A tryptophan on a helix, with aspartates close by, is the most distinctive residue of this site on a NUDIX domain-containing protein from a Chloroflexota bacterium. The binder is a nanobody of 119 residues. All structures and changes in binding described here are computed from predicted interfaces, and none is measured.

Target sequence: MVIRLPRSGNFTILPAMNAVFYRAAGGIVVRGKEVLVLRKLTKGEWMLPKGKVEDGETLEAAALRETREETGYRNPRVLTNLGTERAEFWLNNRRITRDETYFLMDLMDETRDEFPTHDDAEWDRAIFELHWIPLAEASERLDFEPAREFMRRAAQWLAAHYNHHHGSA

Starting nanobody: QVQLQESGGGLVQAGGSLRLSCAASGSTSSIFITGWYRQAPGKLRELVAAISKDDSTHYADSVKGRFTISRDNAKNTVYLQMNSLKAEDTAVYYCNALVWSPPTNRGYWGQGTQVTVSS

Co-folded model of the target and the binder:
Amino acid sequence: MVIRLPRSGNFTILPAMNAVFYRAAGGIVVRGKEVLVLRKLTKGEWMLPKGKVEDGETLEAAALRETREETGYRNPRVLTNLGTERAEFWLNNRRITRDETYFLMDLMDETRDEFPTHDDAEWDRAIFELHWIPLAEASERLDFEPAREFMRRAAQWLAAHYNHHHGSA
Amino acid sequence: QVQLQESGGGLVQAGGSLRLSCAASGSTSSIFITGWYRQAPGKLRELVAAISKDDSTHYADSVKGRFTISRDNAKNTVYLQMNSLKAEDTAVYYCNALVWSPPTNRGYWGQGTQVTVSS
Repeated sequence: MVIRLPRSGNFTILPAMNAVFYRAAGGIVVRGKEVLVLRKLTKGEWMLPKGKVEDGETLEAAALRETREETGYRNPRVLTNLGTERAEFWLNNRRITRDETYFLMDLMDETRDEFPTHDDAEWDRAIFELHWIPLAEASERLDFEPAREFMRRAAQWLAAHYNHHHGSA
Repeated sequence: QVQLQESGGGLVQAGGSLRLSCAASGSTSSIFITGWYRQAPGKLRELVAAISKDDSTHYADSVKGRFTISRDNAKNTVYLQMNSLKAEDTAVYYCNALVWSPPTNRGYWGQGTQVTVSS
């Protein structure tokens, strides 16, 4: 984005002209006492399915779409909204403000696409290991605090509602 | 289960060329992405190039135009042709095969092959 400067001075409102806001939504997918996590091969980071919310898309629809695209599972189902956390950071001389919302999910069935999307713009989505790991270990396995906090919330919710889901594994 | 055997590394002068090979055995029909990664001393492992089952390719910016990834399905082998080598290309190069294996996807690594570029 090209910076617009005021004509009457040398003062630049750089952060406002370089500020970017967007929303991201993701999924914590459980199966019995296990949860689905991704491992990125390039840096070995452990992460959750997540992506940018598109224009006209609800947070829940985005989370489901990103979960399908990054894991290949066709039929995830939302159990609850785990909340939203805001992150602010600098990237490429831009201040990024991102709201991240996560949904707890299970699977209506285990139908999964054999080959995830491999469009060049989405190679990060195609270069993941998929791991089902014990829910009790997941928060500490994940490499980023927002995902760790949402995983802790998922575990708390499941503990409070265990009788509704005890047969899902 | 997939096993990978890398070959073709060595010592080469700057500006020279090498071709790395990654021969796969085992359940190779389930491989959907094969990639070359490299790790220099004191650095994290990074993606160099990758090729999908449908022959789509991806390259790191630092190697684009100099390196070419290709596949010979008859030999179950993926190649990395490295041209115009630079000192900064010095690293251990690893092959990884990402295998579709319901209910998971898993990566399998080779042992690595050393590439050393001297001035």

Numbering is sequential along each chain and follows no antibody scheme. In the starting model, the nanobody's CDR1 and CDR2 gather around target W123, while CDR3 runs along the loop containing R112 and the strand from E129 to W132. Each design is compared with the parent sequence, the best one obtained up to that point.

## Design 1: N96D

The N96D variant is predicted to bind the target far worse and is dropped. Binder N96, at the base of CDR3, only grazes target L41, yet with aspartate there the model finds no reliable binding arrangement. So slight a contact does not explain the loss, though a charge may be poorly accommodated beside a leucine.

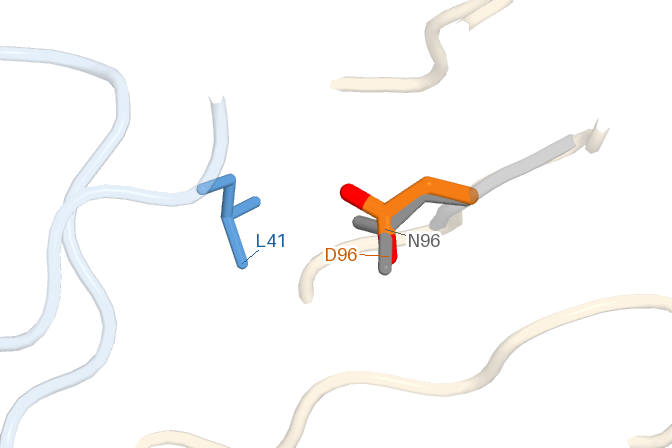
N96D near target L41, superimposed on the parent pose, with the old side chain in gray, the new one in orange and target residues in blue. Each close-up shows one of several predicted models, with close polar atoms joined by dashes; the discussion ignores those that don't recur across predictions.

## Design 2: S52H

S52H tightens the predicted hold of the binder on the target and is carried forward. In CDR2, the serine touches target W123, whereas the histidine reaches both W123 and T117. Binder S56 also gains a hydrogen bond to T117, and binder W100 meets F115. The larger ring probably fills space between helix and loop that serine leaves open.

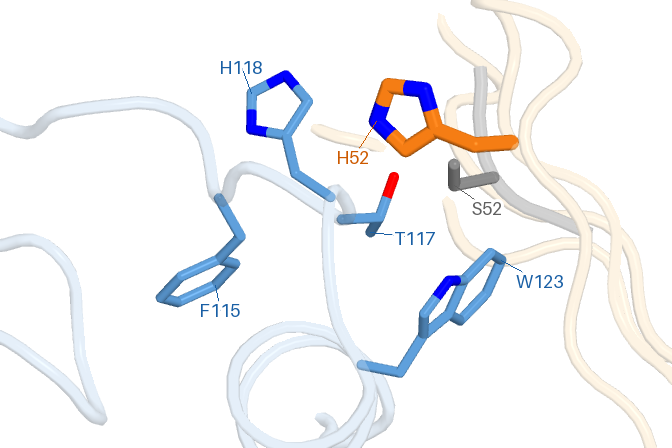
S52H with target F115, T117, H118 and W123.

## Design 3: H58K

Predicted affinity decreases following H58K, and the parent sequence is retained. This CDR2 histidine hydrogen-bonds to target D120 and rests against W123. Lysine bonds to the D120 backbone and touches W123 and D124. Neighbouring binder residues gain contacts with F115 and P116, but H52 and S56 lose T117, and K53 loses its salt bridge to E114. These losses may outweigh the gains.

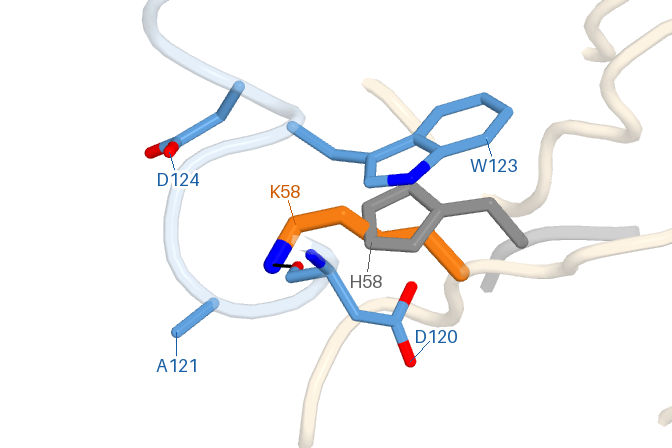
H58K with target D120, A121, W123 and D124.

## Design 4: G107V

It would seem from the model that G107V leaves affinity far lower. Binder G107, late in CDR3, donates or accepts a hydrogen bond with target E129 through its backbone, and the valine variant has no dependable pose. A side chain here may crowd the target or disfavour a backbone shape that glycine adopts easily.

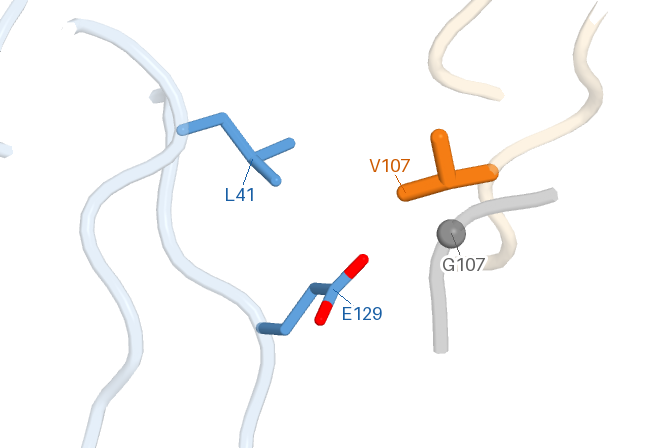
G107V with target L41 and E129.

## Design 5: N96G and N105A

Together, N96G and N105A greatly hurt predicted binding, and the complex is no longer modelled with confidence. Binder N96 makes little contact, but N105 in CDR3 hydrogen-bonds to target R112 and lies against L130, pairing with it backbone to backbone. Alanine has no polar side chain to offer R112, although either replacement could be responsible.

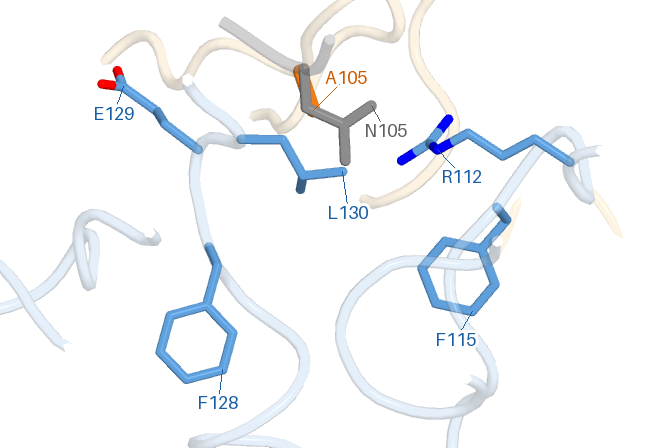
N105A with target R112, F115, F128, E129 and L130.

## Design 6: N96D

The N96D variant, now made in the parent sequence carrying H52, is again predicted to bind far worse. The faint contact with target L41 again gives way to an uncertain pose. The repetition suggests that binder N96 matters in a way its contacts do not show, perhaps by supporting CDR3.

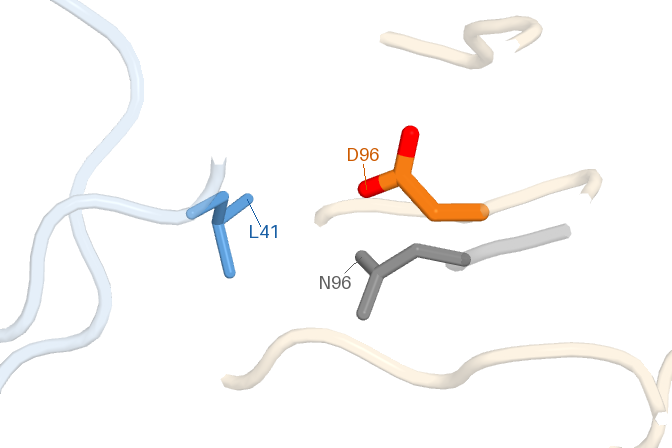
N96D beside target L41.

## Design 7: W100K and N105W

W100K with N105W leaves the modelled hold far looser, with no credible pose. In the parent, binder W100 of CDR3 spreads across the target loop from R112 to F115. Lysine gives up that broad aromatic surface, while tryptophan at 105 brings bulk to the place where the two backbones pair. Both are plausible causes, and this design cannot separate them.

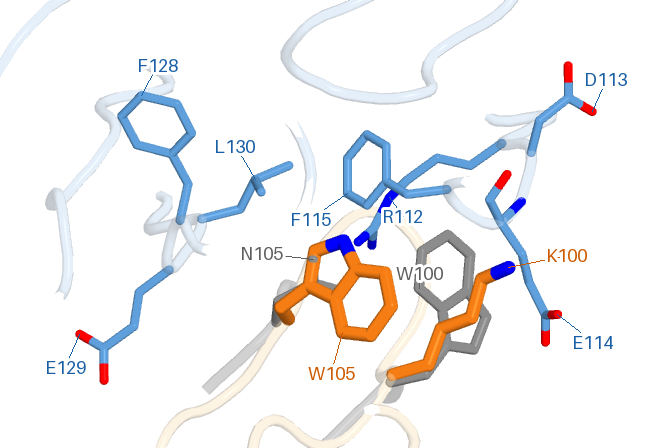
N105W and W100K, superimposed on the parent pose, with target R112 to F115 and F128 to L130.

## Design 8: S56W and G107K

Following S56W and G107K, computed affinity decreases sharply and the binder cannot be placed reliably. Binder S56 in CDR2 hydrogen-bonds to both the side chain and the backbone of target T117, which tryptophan is unlikely to reproduce. Lysine meanwhile displaces the glycine beside E129. Since G107V alone is already damaging in the model, the loss need not come from position 56.

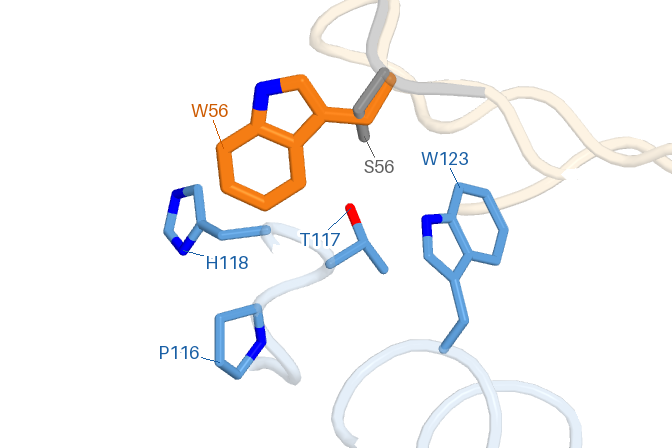
S56W, superimposed on the parent pose, with target P116, T117, H118 and W123.

## Design 9: N105G

N105G appears to leave predicted affinity far lower, with no settled pose. This design isolates binder position 105. Glycine could in principle still pair with the backbone of target L130, so the loss probably reflects the missing side chain, which bonds to R112 and touches L130, or the added flexibility of CDR3.

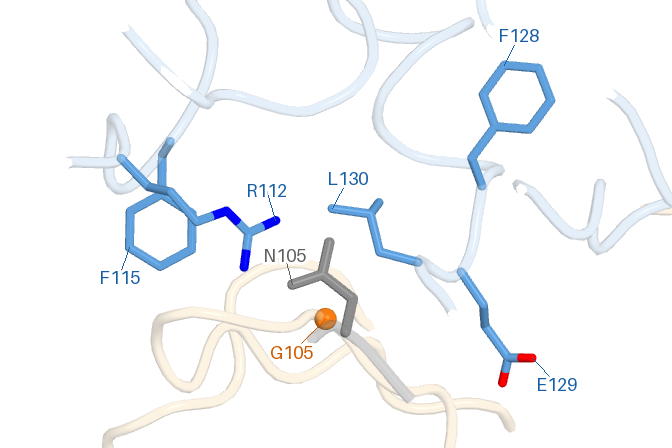
N105G with target R112, F115, F128, E129 and L130.

## Design 10: G107Q

When modelled, G107Q hurts binding severely. The parent's backbone bond to target E129 has no counterpart in a trustworthy pose. Polar, flexible glutamine fares like branched, hydrophobic valine, which suggests that the difficulty at binder position 107 lies in having a side chain at all.

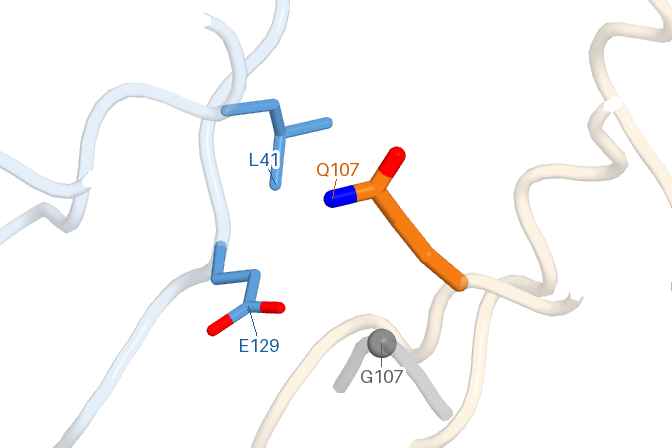
G107Q with target L41 and E129.

## Design 11: P103D

The P103D variant is predicted to bind better and becomes the parent sequence. Proline at this CDR3 position lies against target R31 and W132, and its backbone bonds to Y73 and W132. Aspartate exchanges these contacts for a salt bridge with R31, despite the like charge of E110 nearby. The backbones of binder S101 and P102 gain bonds to R112, and T104 bonds to the L130 backbone, while W100 loses F115. Charge pairing and a resettled loop probably both contribute.

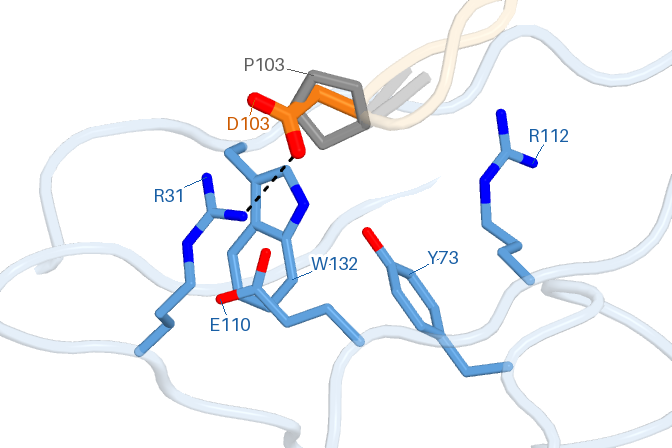
P103D with target R31, Y73, E110, R112 and W132.

## Design 12: F32D and R106H

F32D with R106H loosens the predicted hold greatly, leaving the pose unresolved. In this parent, binder F32 of CDR1 only brushes target E114, but aspartate would put a like charge near it. Binder R106 in CDR3 lies along H131 and hydrogen-bonds to it, and the shorter histidine may not reach. Neither replacement is examined alone.

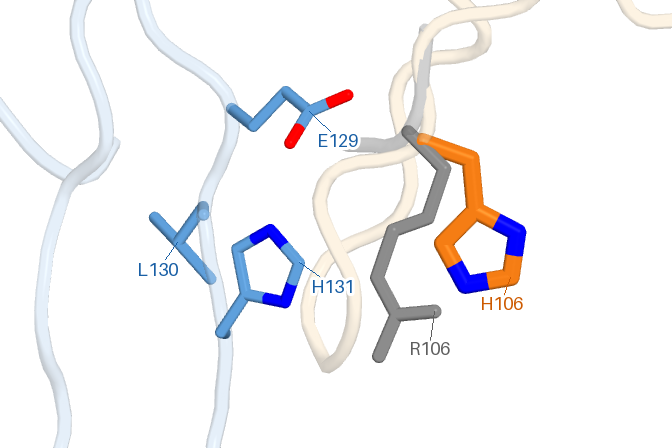
R106H, superimposed on the parent pose, with target E129, L130 and H131.

## Design 13: H58K and N105T

Predicted affinity increases following H58K and N105T, and both are carried forward. Binder H58 touches only W123 in this parent, whereas lysine adds D124 and a bond to the A121 backbone. Threonine preserves the asparagine's bond to R112, its contact with E129 and L130, and the backbone pairing. Elsewhere, binder I33 shifts from A126 to I127, H52 bonds to the P116 backbone, K53 meets E114, and P102 loses R112.

Because H58K alone lowers predicted affinity in an earlier parent, the gain could come from threonine, from the combination, or from lysine suiting the changed background.

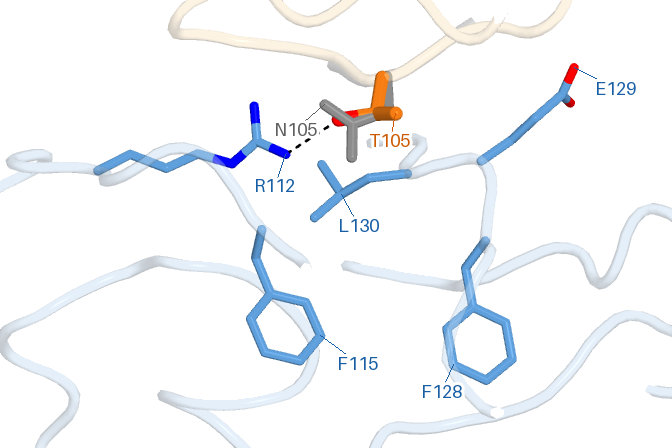
N105T with target R112, F115, F128, E129 and L130.

## Design 14: D54H and T104S

It would seem that D54H and T104S leave computed affinity higher, and both enter the parent sequence. Binder D54 in CDR2 touches and hydrogen-bonds to target H118, while histidine makes no persistent contact. Serine at 104 keeps the backbone bond to R112. Binder S56 regains T117, the H52 bond moves to the F115 backbone, I33 returns from I127 to A126, and K53 loses its contact with E114. The replaced residues' own contacts do not explain the gain, which may arise from CDR2 settling differently.

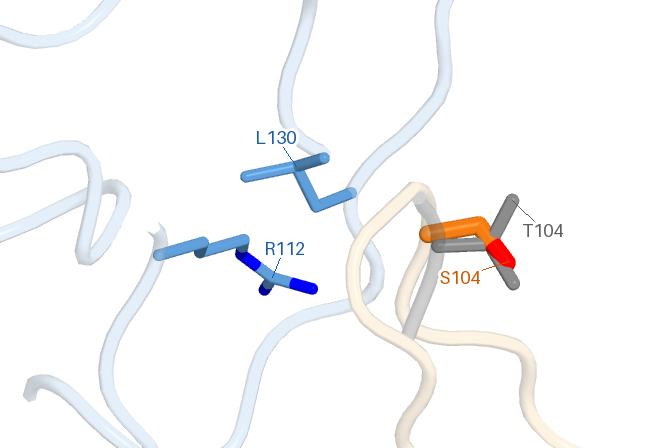
T104S with target R112 and L130.

## Design 15: I33V

I33V neither helps nor hurts predicted binding and is not adopted. In CDR1, isoleucine touches target W123 and A126. Valine retains only W123, while binder N96 moves against L41. The extra reach to A126 therefore seems dispensable.

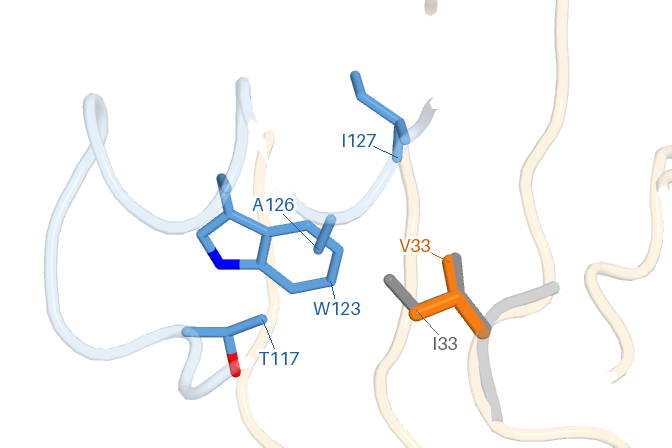
I33V with target T117, W123, A126 and I127.

## Design 16: I51F and G107N

The variant carrying I51F and G107N is expected to bind far worse, and it yields no convincing pose. Binder I51 in CDR2 has only marginal contact with target W123, while G107 makes its backbone bond to E129. The earlier results at 107 make asparagine the likelier cause, although the bulkier phenylalanine cannot be excluded.

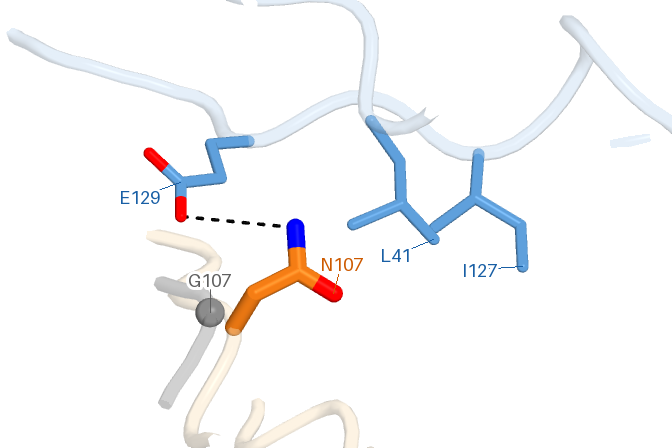
G107N with target L41, I127 and E129.

## Design 17: T57D

T57D leaves the modelled hold about as it was, so the parent sequence stands. Threonine and aspartate at this CDR2 position both only skim target W123. Binder F32 gains E114 and P116, and I33 trades A126 for P116, while the bonds from H52 to F115 and S56 to T117 disappear. These changes appear to offset one another.

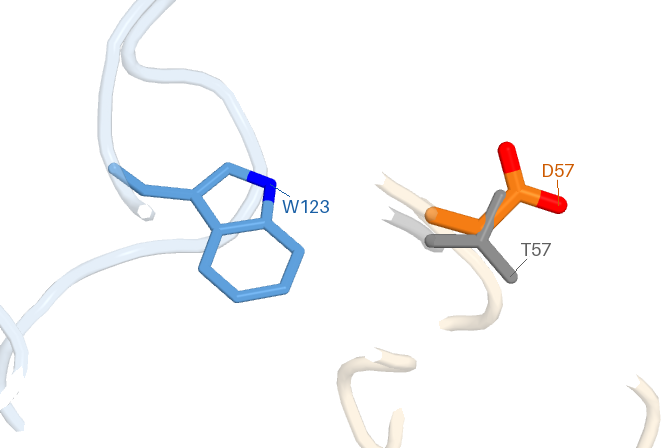
T57D beside target W123.

## The resulting interface

The best sequence is that of design 14, which carries S52H, D54H, H58K, P103D, T104S and N105T. It is predicted to bind far better than the starting nanobody, and its interface is modelled with confidence.

Final nanobody: QVQLQESGGGLVQAGGSLRLSCAASGSTSSIFITGWYRQAPGKLRELVAAIHKHDSTKYADSVKGRFTISRDNAKNTVYLQMNSLKAEDTAVYYCNALVWSPDSTRGYWGQGTQVTVSS

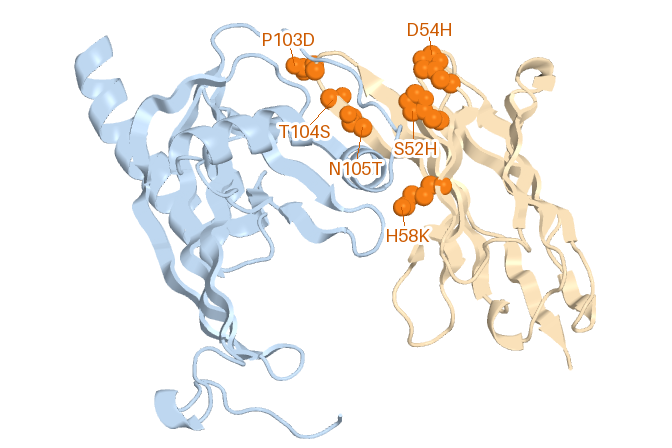
The final complex, with the target in pale blue, the binder in pale orange and side chains that differ from the start as orange spheres.

The predictions favour a binder that surrounds target W123, here with I33, A50, H52 and K58. Histidine at 52 does better than serine, and either isoleucine or valine serves at 33. In the final model, binder S56 bonds to T117, K53 pairs with E114, and K58 forms salt bridges with D120 and D124, although the value of that last lysine depends on context. Framework residues, including Y37, cover the target loop at L41 to K43.

Along the target strand, the predictions favour a close CDR3 backbone, with glycine at 107 beside E129 and a small polar residue, threonine or asparagine, at 105 to engage R112 and L130. An aspartate at 103 suits R31. Binder W100 over the R112 loop and R106 against H131 are reasonable to retain, though each is replaced only alongside another change. The clearest things to avoid are a side chain at 107, glycine at 105 and aspartate at 96.